Antibody mutations at the surface of ribosomal protein uL30

The target is uL30, a protein of the large ribosomal subunit. Its sequence is: MPKKLKIKLVKSPIGYSWDQKDTVKRLGLKKLNQVVIKDDLPQIRGMIRKVKHLVEVEEIEEGGSNA

The binder is an antibody Fv, whose starting sequence is: VH: QVQLVQSGAEVKKPGSSVKVSCKASGYTFTKGEISWVRQAPGQGLEYLGIIEPKYSAVNYNEKFKGRVTITADKSTSTAYMELSSLRSEDTAVYYCARDEVDDDGYYYAMDVWGQGTMVTVSS VL: DVVMTQSPLSLPVTLGQPASISCRSSQSLLWIEDDTELYWFQQRPGQSPRRLIYKVSNRDSGVPDRFSGSGSGTDFTLKISRVEAEDVGVYYCMQQLQEPATFGQGTKLEIK

This is the structural model for those sequences.
Amino acid sequence: MPKKLKIKLVKSPIGYSWDQKDTVKRLGLKKLNQVVIKDDLPQIRGMIRKVKHLVEVEEIEEGGSNA
Amino acid sequence: QVQLVQSGAEVKKPGSSVKVSCKASGYTFTKGEISWVRQAPGQGLEYLGIIEPKYSAVNYNEKFKGRVTITADKSTSTAYMELSSLRSEDTAVYYCARDEVDDDGYYYAMDVWGQGTMVTVSS
Amino acid sequence: DVVMTQSPLSLPVTLGQPASISCRSSQSLLWIEDDTELYWFQQRPGQSPRRLIYKVSNRDSGVPDRFSGSGSGTDFTLKISRVEAEDVGVYYCMQQLQEPATFGQGTKLEIK
């Protein structure tokens, strides 16, 4: 069953390593409290793990992106 | 050239709903985001929310408490904003605006605006 | 929500004189890579808003160089070095550091 990842940036990346800042940017997170949706892929999960202290993540079905 | 063209003016009764369209052209629709902003007569600008069209990721201003629904149709390069349970204070010009994403992935807010859609709510 | 406070709200100016509009945010607008998420918009009478300055100090294409933006952190300024008749309108600052995006109240510039 294909799943999507709903990712919300809940903490500012300021004060963290360049690599973590770059990871936030590569996830498409450009603002605090912004929600993005990504495919559930190993590389996306690897990026989330790198910045797990900055984000909240929810697994969702495709099309479950309201709000 | 990037262009956002909105649907025409609407007159609505209290309690009804309105759906405003915003057709984008001149860029790849899934590589930008569409914001919605309104302006009551003689008043300032008020942000309603934003949609990222590829996955329909939407961020709403909670002030509207679920009365606003923002959607996008990738096949027609069109974004929509629906406002329900209309009241007289919802009388406003509704704008769509594009957030630009450059080739390096940098984001720039609201670089192109639609012409606006007047929504009048009256008995 | 980030509160954006503009001052003054009404700005009558003599043609050819400088004008200055202040915008203060309730928290720092600094983002990564020294990026600061503060924007200025101009709305001429009867028109859609037009982006004037992005990310504090960068003029958009076609914006005259008499417009300049400055500031950092929470305090920002839009300056017009010599006001012309075409500058009449309402000016808004906006933050896009966090959702929801928020605007200042607007500053109405008029020729006196």

The site on uL30 spans a helix bearing K21, D22, K25 and R26, a loop from G28 to L32, and a strand from N33 to D39, along with nearby residues such as L9, P13 and I14. Antibody residues carry H: for the heavy chain or L: for the light chain, and unprefixed residues belong to the target. Numbering runs sequentially along each chain.

All structures and outcomes here are computed predictions, and none is measured. Each trial makes one mutation in the parent sequence, the best design so far, and only improvements are carried forward.

I'm worried H:D99K might wreck predicted binding. Should I be?

Result: Yes, binding is predicted to worsen greatly. The original aspartate, in CDR-H3, only grazes K31, but with lysine the complex cannot be modelled reliably. A positive charge probably sits badly beside this lysine-rich loop.

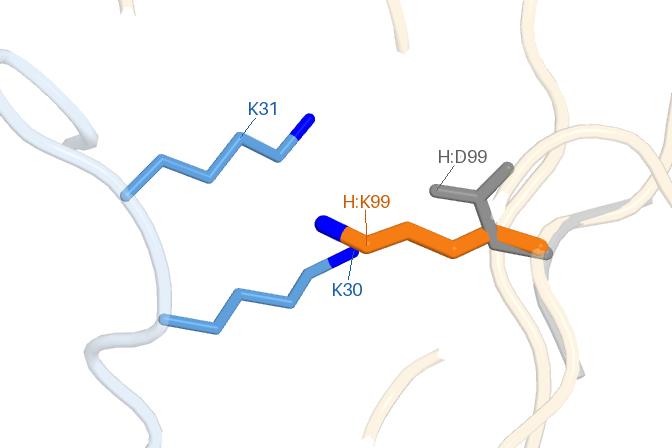
H:D99K laid onto the parent's pose near K30 and K31, with the old side chain gray, the new one orange and target residues blue. Only one of the repeated predictions is pictured each time, with dashes for its possible hydrogen bonds; the description keeps to bonds found in a majority of the models.

Compared with the parent sequence, does H:Y55D improve predicted binding?

Result: No, predicted binding declines sharply. This CDR-H2 tyrosine rests against K4, I37 and D39 and hydrogen bonds to D39. The aspartate variant has no dependable binding position, plausibly because it removes a broad packing surface and brings a negative charge toward D39.

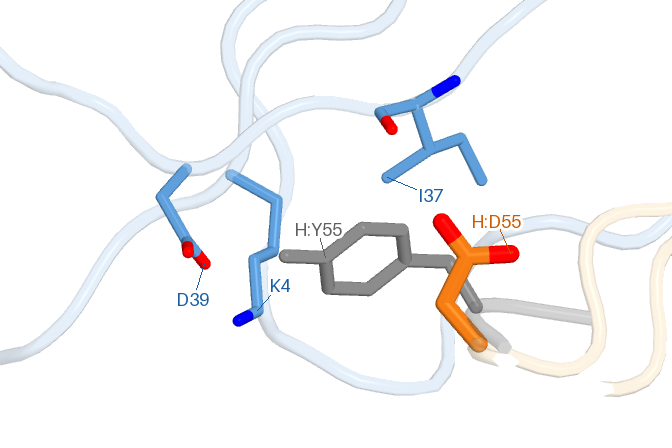
H:Y55D laid onto the parent's pose, with K4, I37 and D39.

I'm tempted to drop L:L30W from the panel. Would I miss a better predicted binder?

Result: No, drop it; binding is expected to decline. The CDR-L1 leucine just brushes I14, and with tryptophan the antibody's placement becomes uncertain. The bulky ring may not fit, though so light a contact explains little.

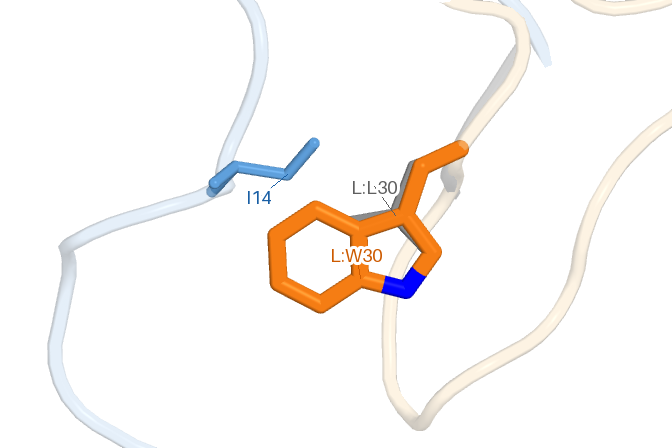
L:L30W with target residue I14.

Does modelled binding survive L:E99S intact?

Result: No, modelled binding weakens greatly. This CDR-L3 glutamate lies against K31 and N33, forms a salt bridge with K31, and shares a backbone hydrogen bond with L32. Serine yields no trustworthy complex. It offers the same backbone groups, so the lost charge and reach are the likely cause.

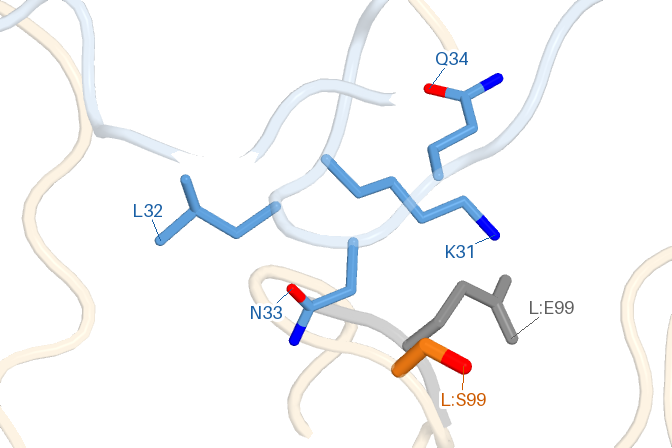
L:E99S laid onto the parent's pose, with K31, L32, N33 and Q34.

Should I worry that L:E99Q might wreck predicted binding?

Result: Yes, binding is predicted to be far worse. Glutamine is about as long as glutamate and can hydrogen bond, but it cannot form the salt bridge to K31. No reliable bound arrangement emerges, which suggests that the charge itself matters.

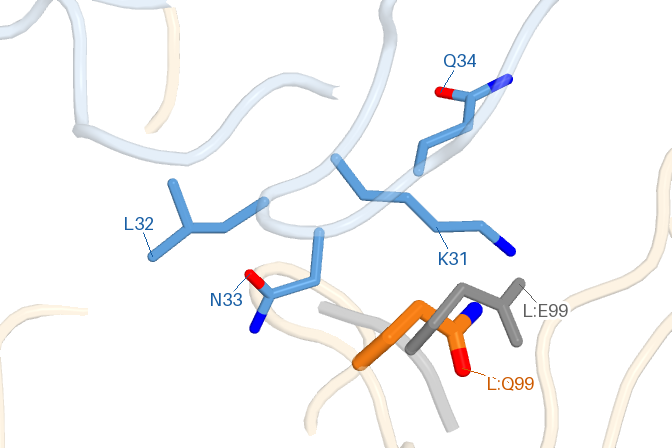
L:E99Q with the target stretch from K31 to Q34.

Could you tell me whether H:G105Y improves predicted binding over the parent sequence?

Result: Yes, predicted binding improves. The CDR-H3 glycine has no lasting contact with the target, whereas tyrosine lies against K25 on the helix. An aromatic ring can cover the hydrocarbon part of a lysine, and this seems to outweigh a lost contact between H:Y60 and A67. H:G105Y joins the parent sequence.

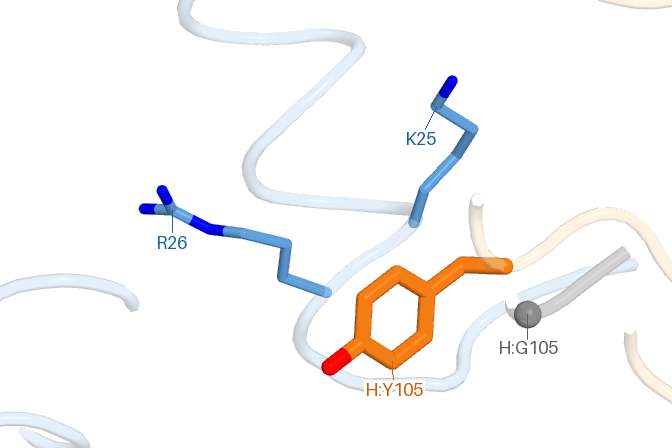
H:G105Y with target residues K25 and R26.

If I leave L:I32A off the panel, do I lose a better predicted binder?

Result: No, leave it off; computed binding declines. The CDR-L1 isoleucine nestles against P13, K21 and K25, while alanine only skims I14. The neighbouring salt bridge from L:E33 to K25 also disappears. H:Y60 regains A67 and L:L30 settles against I14, but these contacts apparently cannot replace the larger hydrophobic side chain.

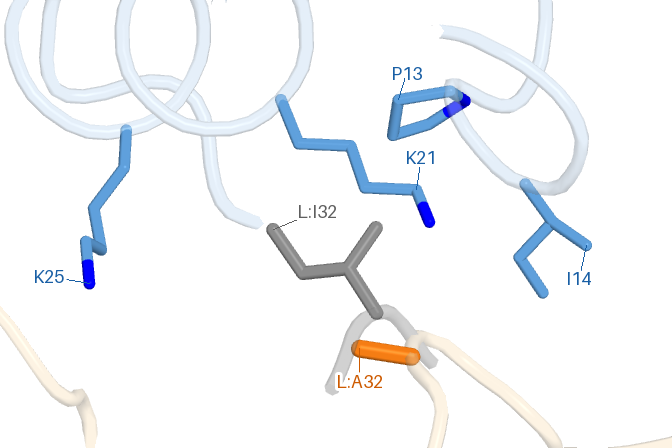
L:I32A with P13, I14, K21 and K25.

Does predicted binding come through H:D99S intact?

Result: No, it is predicted to weaken. In the current parent sequence, this aspartate forms a salt bridge with K30, and serine keeps no consistent target contact. Nearby, H:E33 gains a salt bridge to K31, H:V101 meets K30 and H:Y107 meets K31, while L:E99 stops packing against K31. Together with the lysine trial, this suggests that removing the negative charge is costly and reversing it costlier.

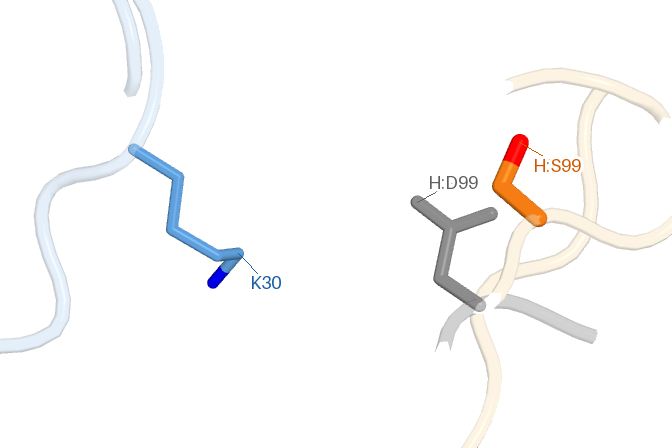
H:D99S with target residue K30.

I'm concerned L:W31D might ruin predicted binding. Is that justified?

Result: Yes, binding is expected to worsen severely. This CDR-L1 tryptophan spreads across L9, P13, K30 and K31, and the aspartate variant cannot be placed with confidence. Although lysines are close, the patch seems to need a large ring against its nonpolar atoms more than an opposite charge.

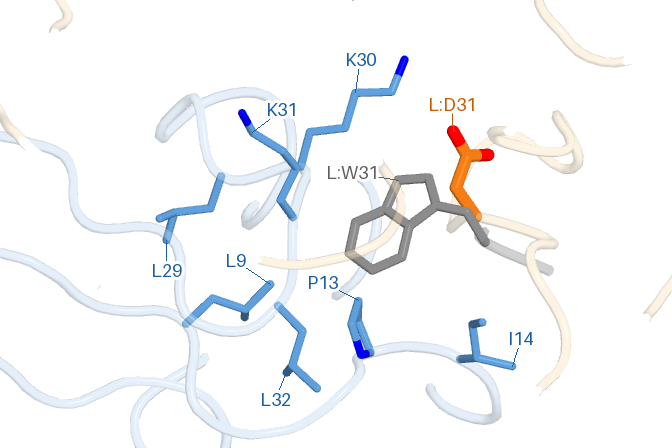
L:W31D with L9, P13, I14 and the target loop from L29 to L32.

Set against the parent sequence, is L:E99D predicted to bind better?

Result: No, predicted binding falls steeply. The glutamate now touches Q34 as well as K31 and N33, and retains its salt bridge and backbone hydrogen bond. Aspartate keeps the charge but is one carbon shorter, and gives no dependable complex. With the serine and glutamine trials, this implies that both charge and length are needed.

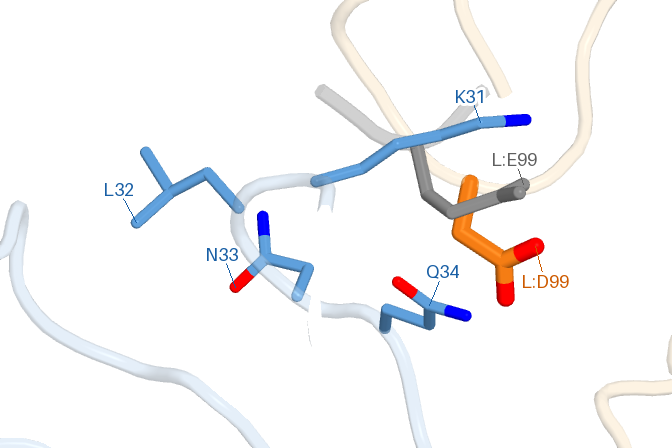
L:E99D with K31, L32, N33 and Q34.

I'm inclined to drop H:A57R. Would that mean missing a better predicted binder?

Result: No, drop it; modelled binding is far worse. The CDR-H2 alanine sits against V36 and I37 on the target strand. Arginine leaves the binding position unresolved, probably because a long, charged side chain cannot fit into this close hydrophobic contact.

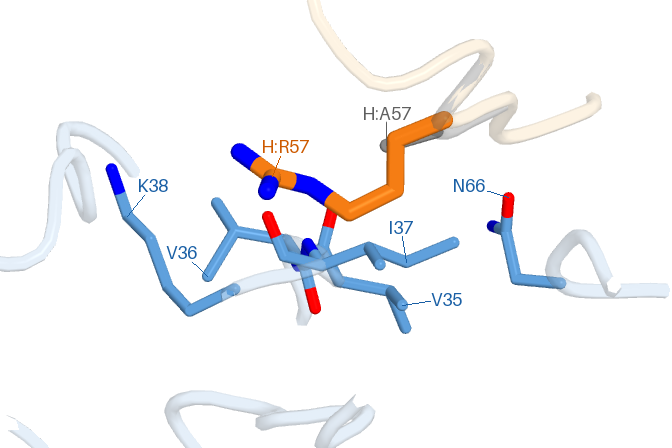
H:A57R laid onto the parent's pose, with V35, V36, I37, K38 and N66.

Does computed binding survive H:Y55V intact?

Result: No, computed binding weakens. The tyrosine lies against I37 and D39 and hydrogen bonds to D39, whereas valine makes no persistent contact. H:A57 also loses touch with V36, and H:Y106 loses its hydrogen bond to K25. Valine is hydrophobic but appears too short to reach the strand.

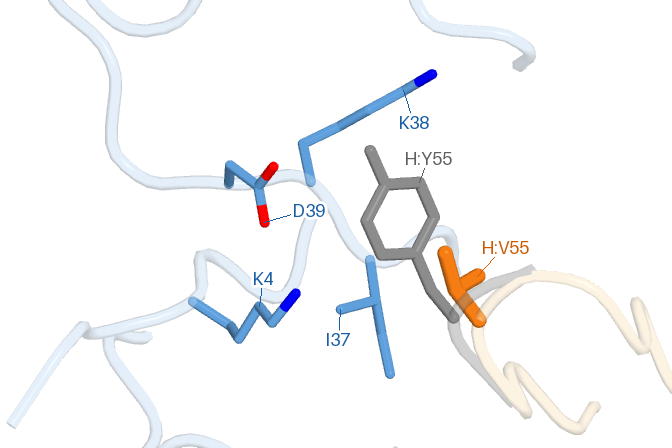
H:Y55V with K4, I37, K38 and D39.

I'm worried L:W31Y might spoil predicted binding. Should I be?

Result: Yes, binding is predicted to worsen. Tyrosine keeps the contacts with L9, P13 and K30 and hydrogen bonds to the backbone of L29, but no longer covers K31. Elsewhere, H:Y107 gains contact with G28, H:N59 stops packing against V35, and L:E33 comes close to the similarly charged D22. The smaller ring seems only a partial substitute for tryptophan, though it fares better than aspartate.

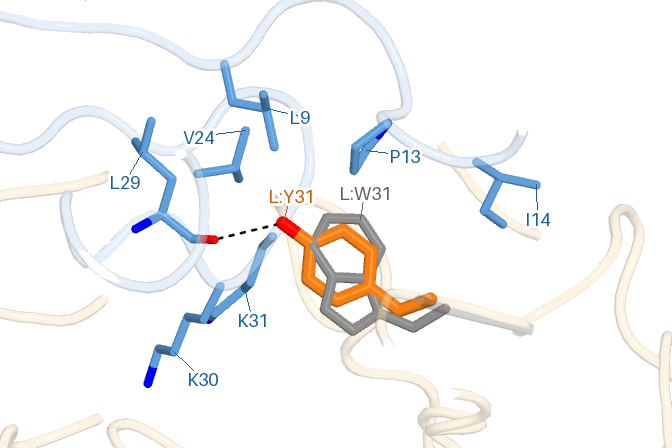
L:W31Y with L9, P13, I14, V24, L29, K30 and K31.

Does the H:V58N version improve on the predicted binding of the parent sequence?

Result: No, predicted binding declines. The CDR-H2 valine has no regular contact with the target, and asparagine only brushes V35 and A67. H:Y106 loses its hydrogen bond to K25, which may reflect a shift in the interface, but the local contacts do not explain the decline.

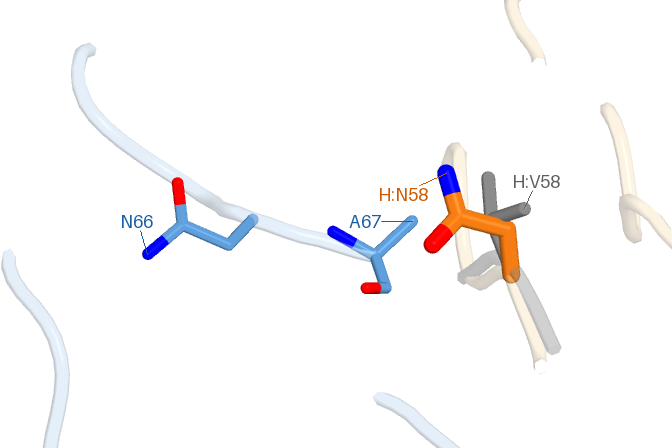
H:V58N with target residues N66 and A67.

I'm tempted to drop H:Y55F from the panel. Would I miss a better predicted binder?

Result: No, it is predicted to bind about the same. Phenylalanine gives up the hydrogen bond to D39 but lies along I37, K38 and D39. Given the losses with aspartate and valine, the aromatic ring appears to matter much more than the hydroxyl. The parent sequence keeps tyrosine.

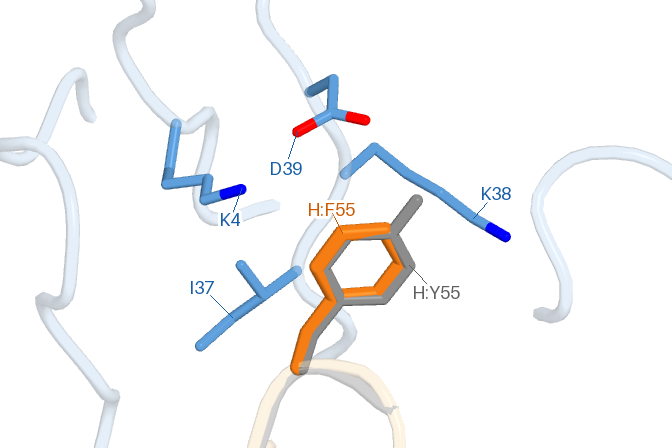
H:Y55F with K4, I37, K38 and D39.

Does modelled binding survive L:L97V intact?

Result: Yes, and it is predicted to improve. Leucine and valine at this CDR-L3 position make the same backbone hydrogen bond with target L32, so the contacts do not account for the gain. The shorter, beta-branched valine may help the antibody loop hold its shape. L:L97V joins the parent sequence.

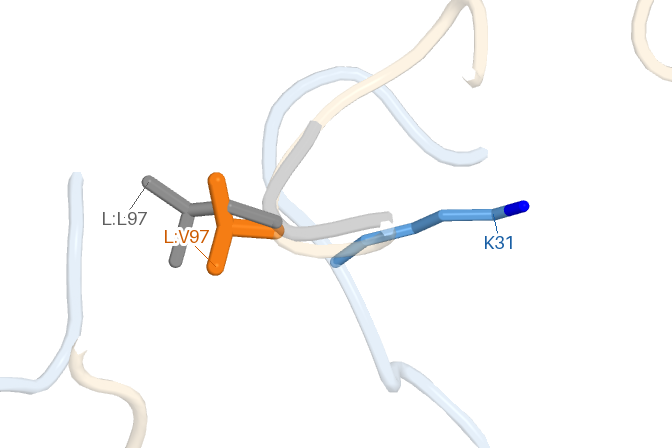
L:L97V with target residue K31.

I'm worried L:A101D might wreck predicted binding. Should I be?

Result: No, it is predicted to enhance binding greatly. The CDR-L3 alanine makes no sustained target contact, while aspartate forms a salt bridge with K31, which also stays paired with L:E99. H:Y107 gains a hydrogen bond to the backbone of K25, and L:E99 loses touch with Q34. The added negative charge beside K31 is the likely source of the gain. L:A101D joins the parent sequence.

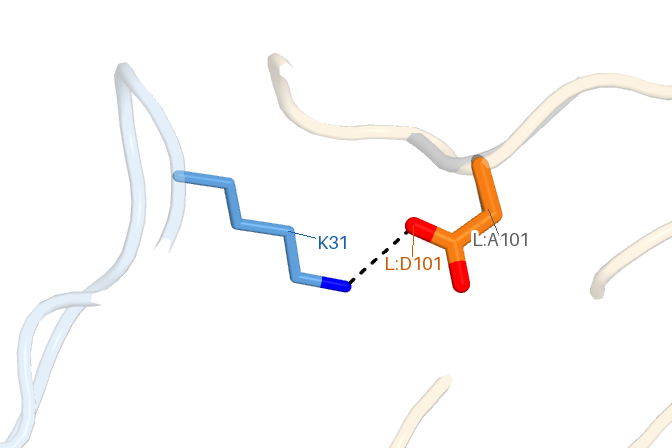
L:A101D with target residue K31.

The best design overall carries H:G105Y, L:L97V and L:A101D. Its interface is modelled with confidence, and it is predicted to bind far better than the start. Its sequence is: VH: QVQLVQSGAEVKKPGSSVKVSCKASGYTFTKGEISWVRQAPGQGLEYLGIIEPKYSAVNYNEKFKGRVTITADKSTSTAYMELSSLRSEDTAVYYCARDEVDDDYYYYAMDVWGQGTMVTVSS VL: DVVMTQSPLSLPVTLGQPASISCRSSQSLLWIEDDTELYWFQQRPGQSPRRLIYKVSNRDSGVPDRFSGSGSGTDFTLKISRVEAEDVGVYYCMQQVQEPDTFGQGTKLEIK

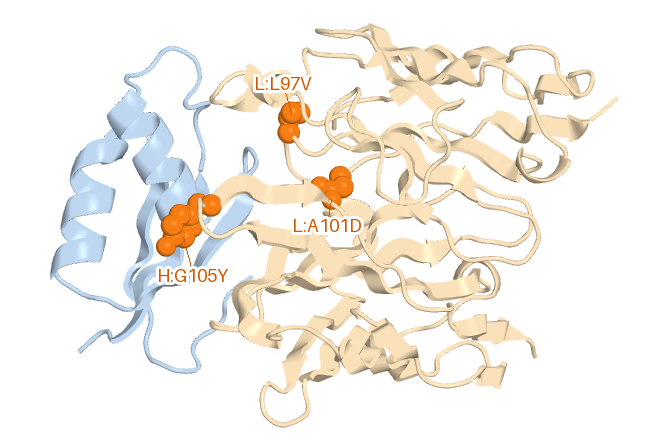
The whole final complex, with the target pale blue, the binder pale orange and the side chains that differ from the start as orange spheres.

What does uL30 want from a binder?

The predictions favor acidic side chains around the loop lysines: H:E33 and H:D99 for K30, and L:E99 and L:D101 for K31. Reach seems to count as well as charge, since aspartate cannot stand in for L:E99. They also favor broad nonpolar surfaces, with L:W31 across L9, P13 and the loop, L:I32 and H:Y105 against K25, and tyrosine or phenylalanine at H:55 along the strand. Alanine suits the close contact of H:57 with V36 and I37, and valine is preferred at H:58 and L:97 for reasons the contacts leave open.

The predictions argue against removing or reversing the charges that face K30 and K31, shrinking the side chains at H:55, L:31 or L:32, and introducing arginine at H:57 or tryptophan at L:30. Even on this lysine-rich surface, an added acid is predicted to help where it gains a salt bridge, and to do serious harm where it replaces a well-packed aromatic ring.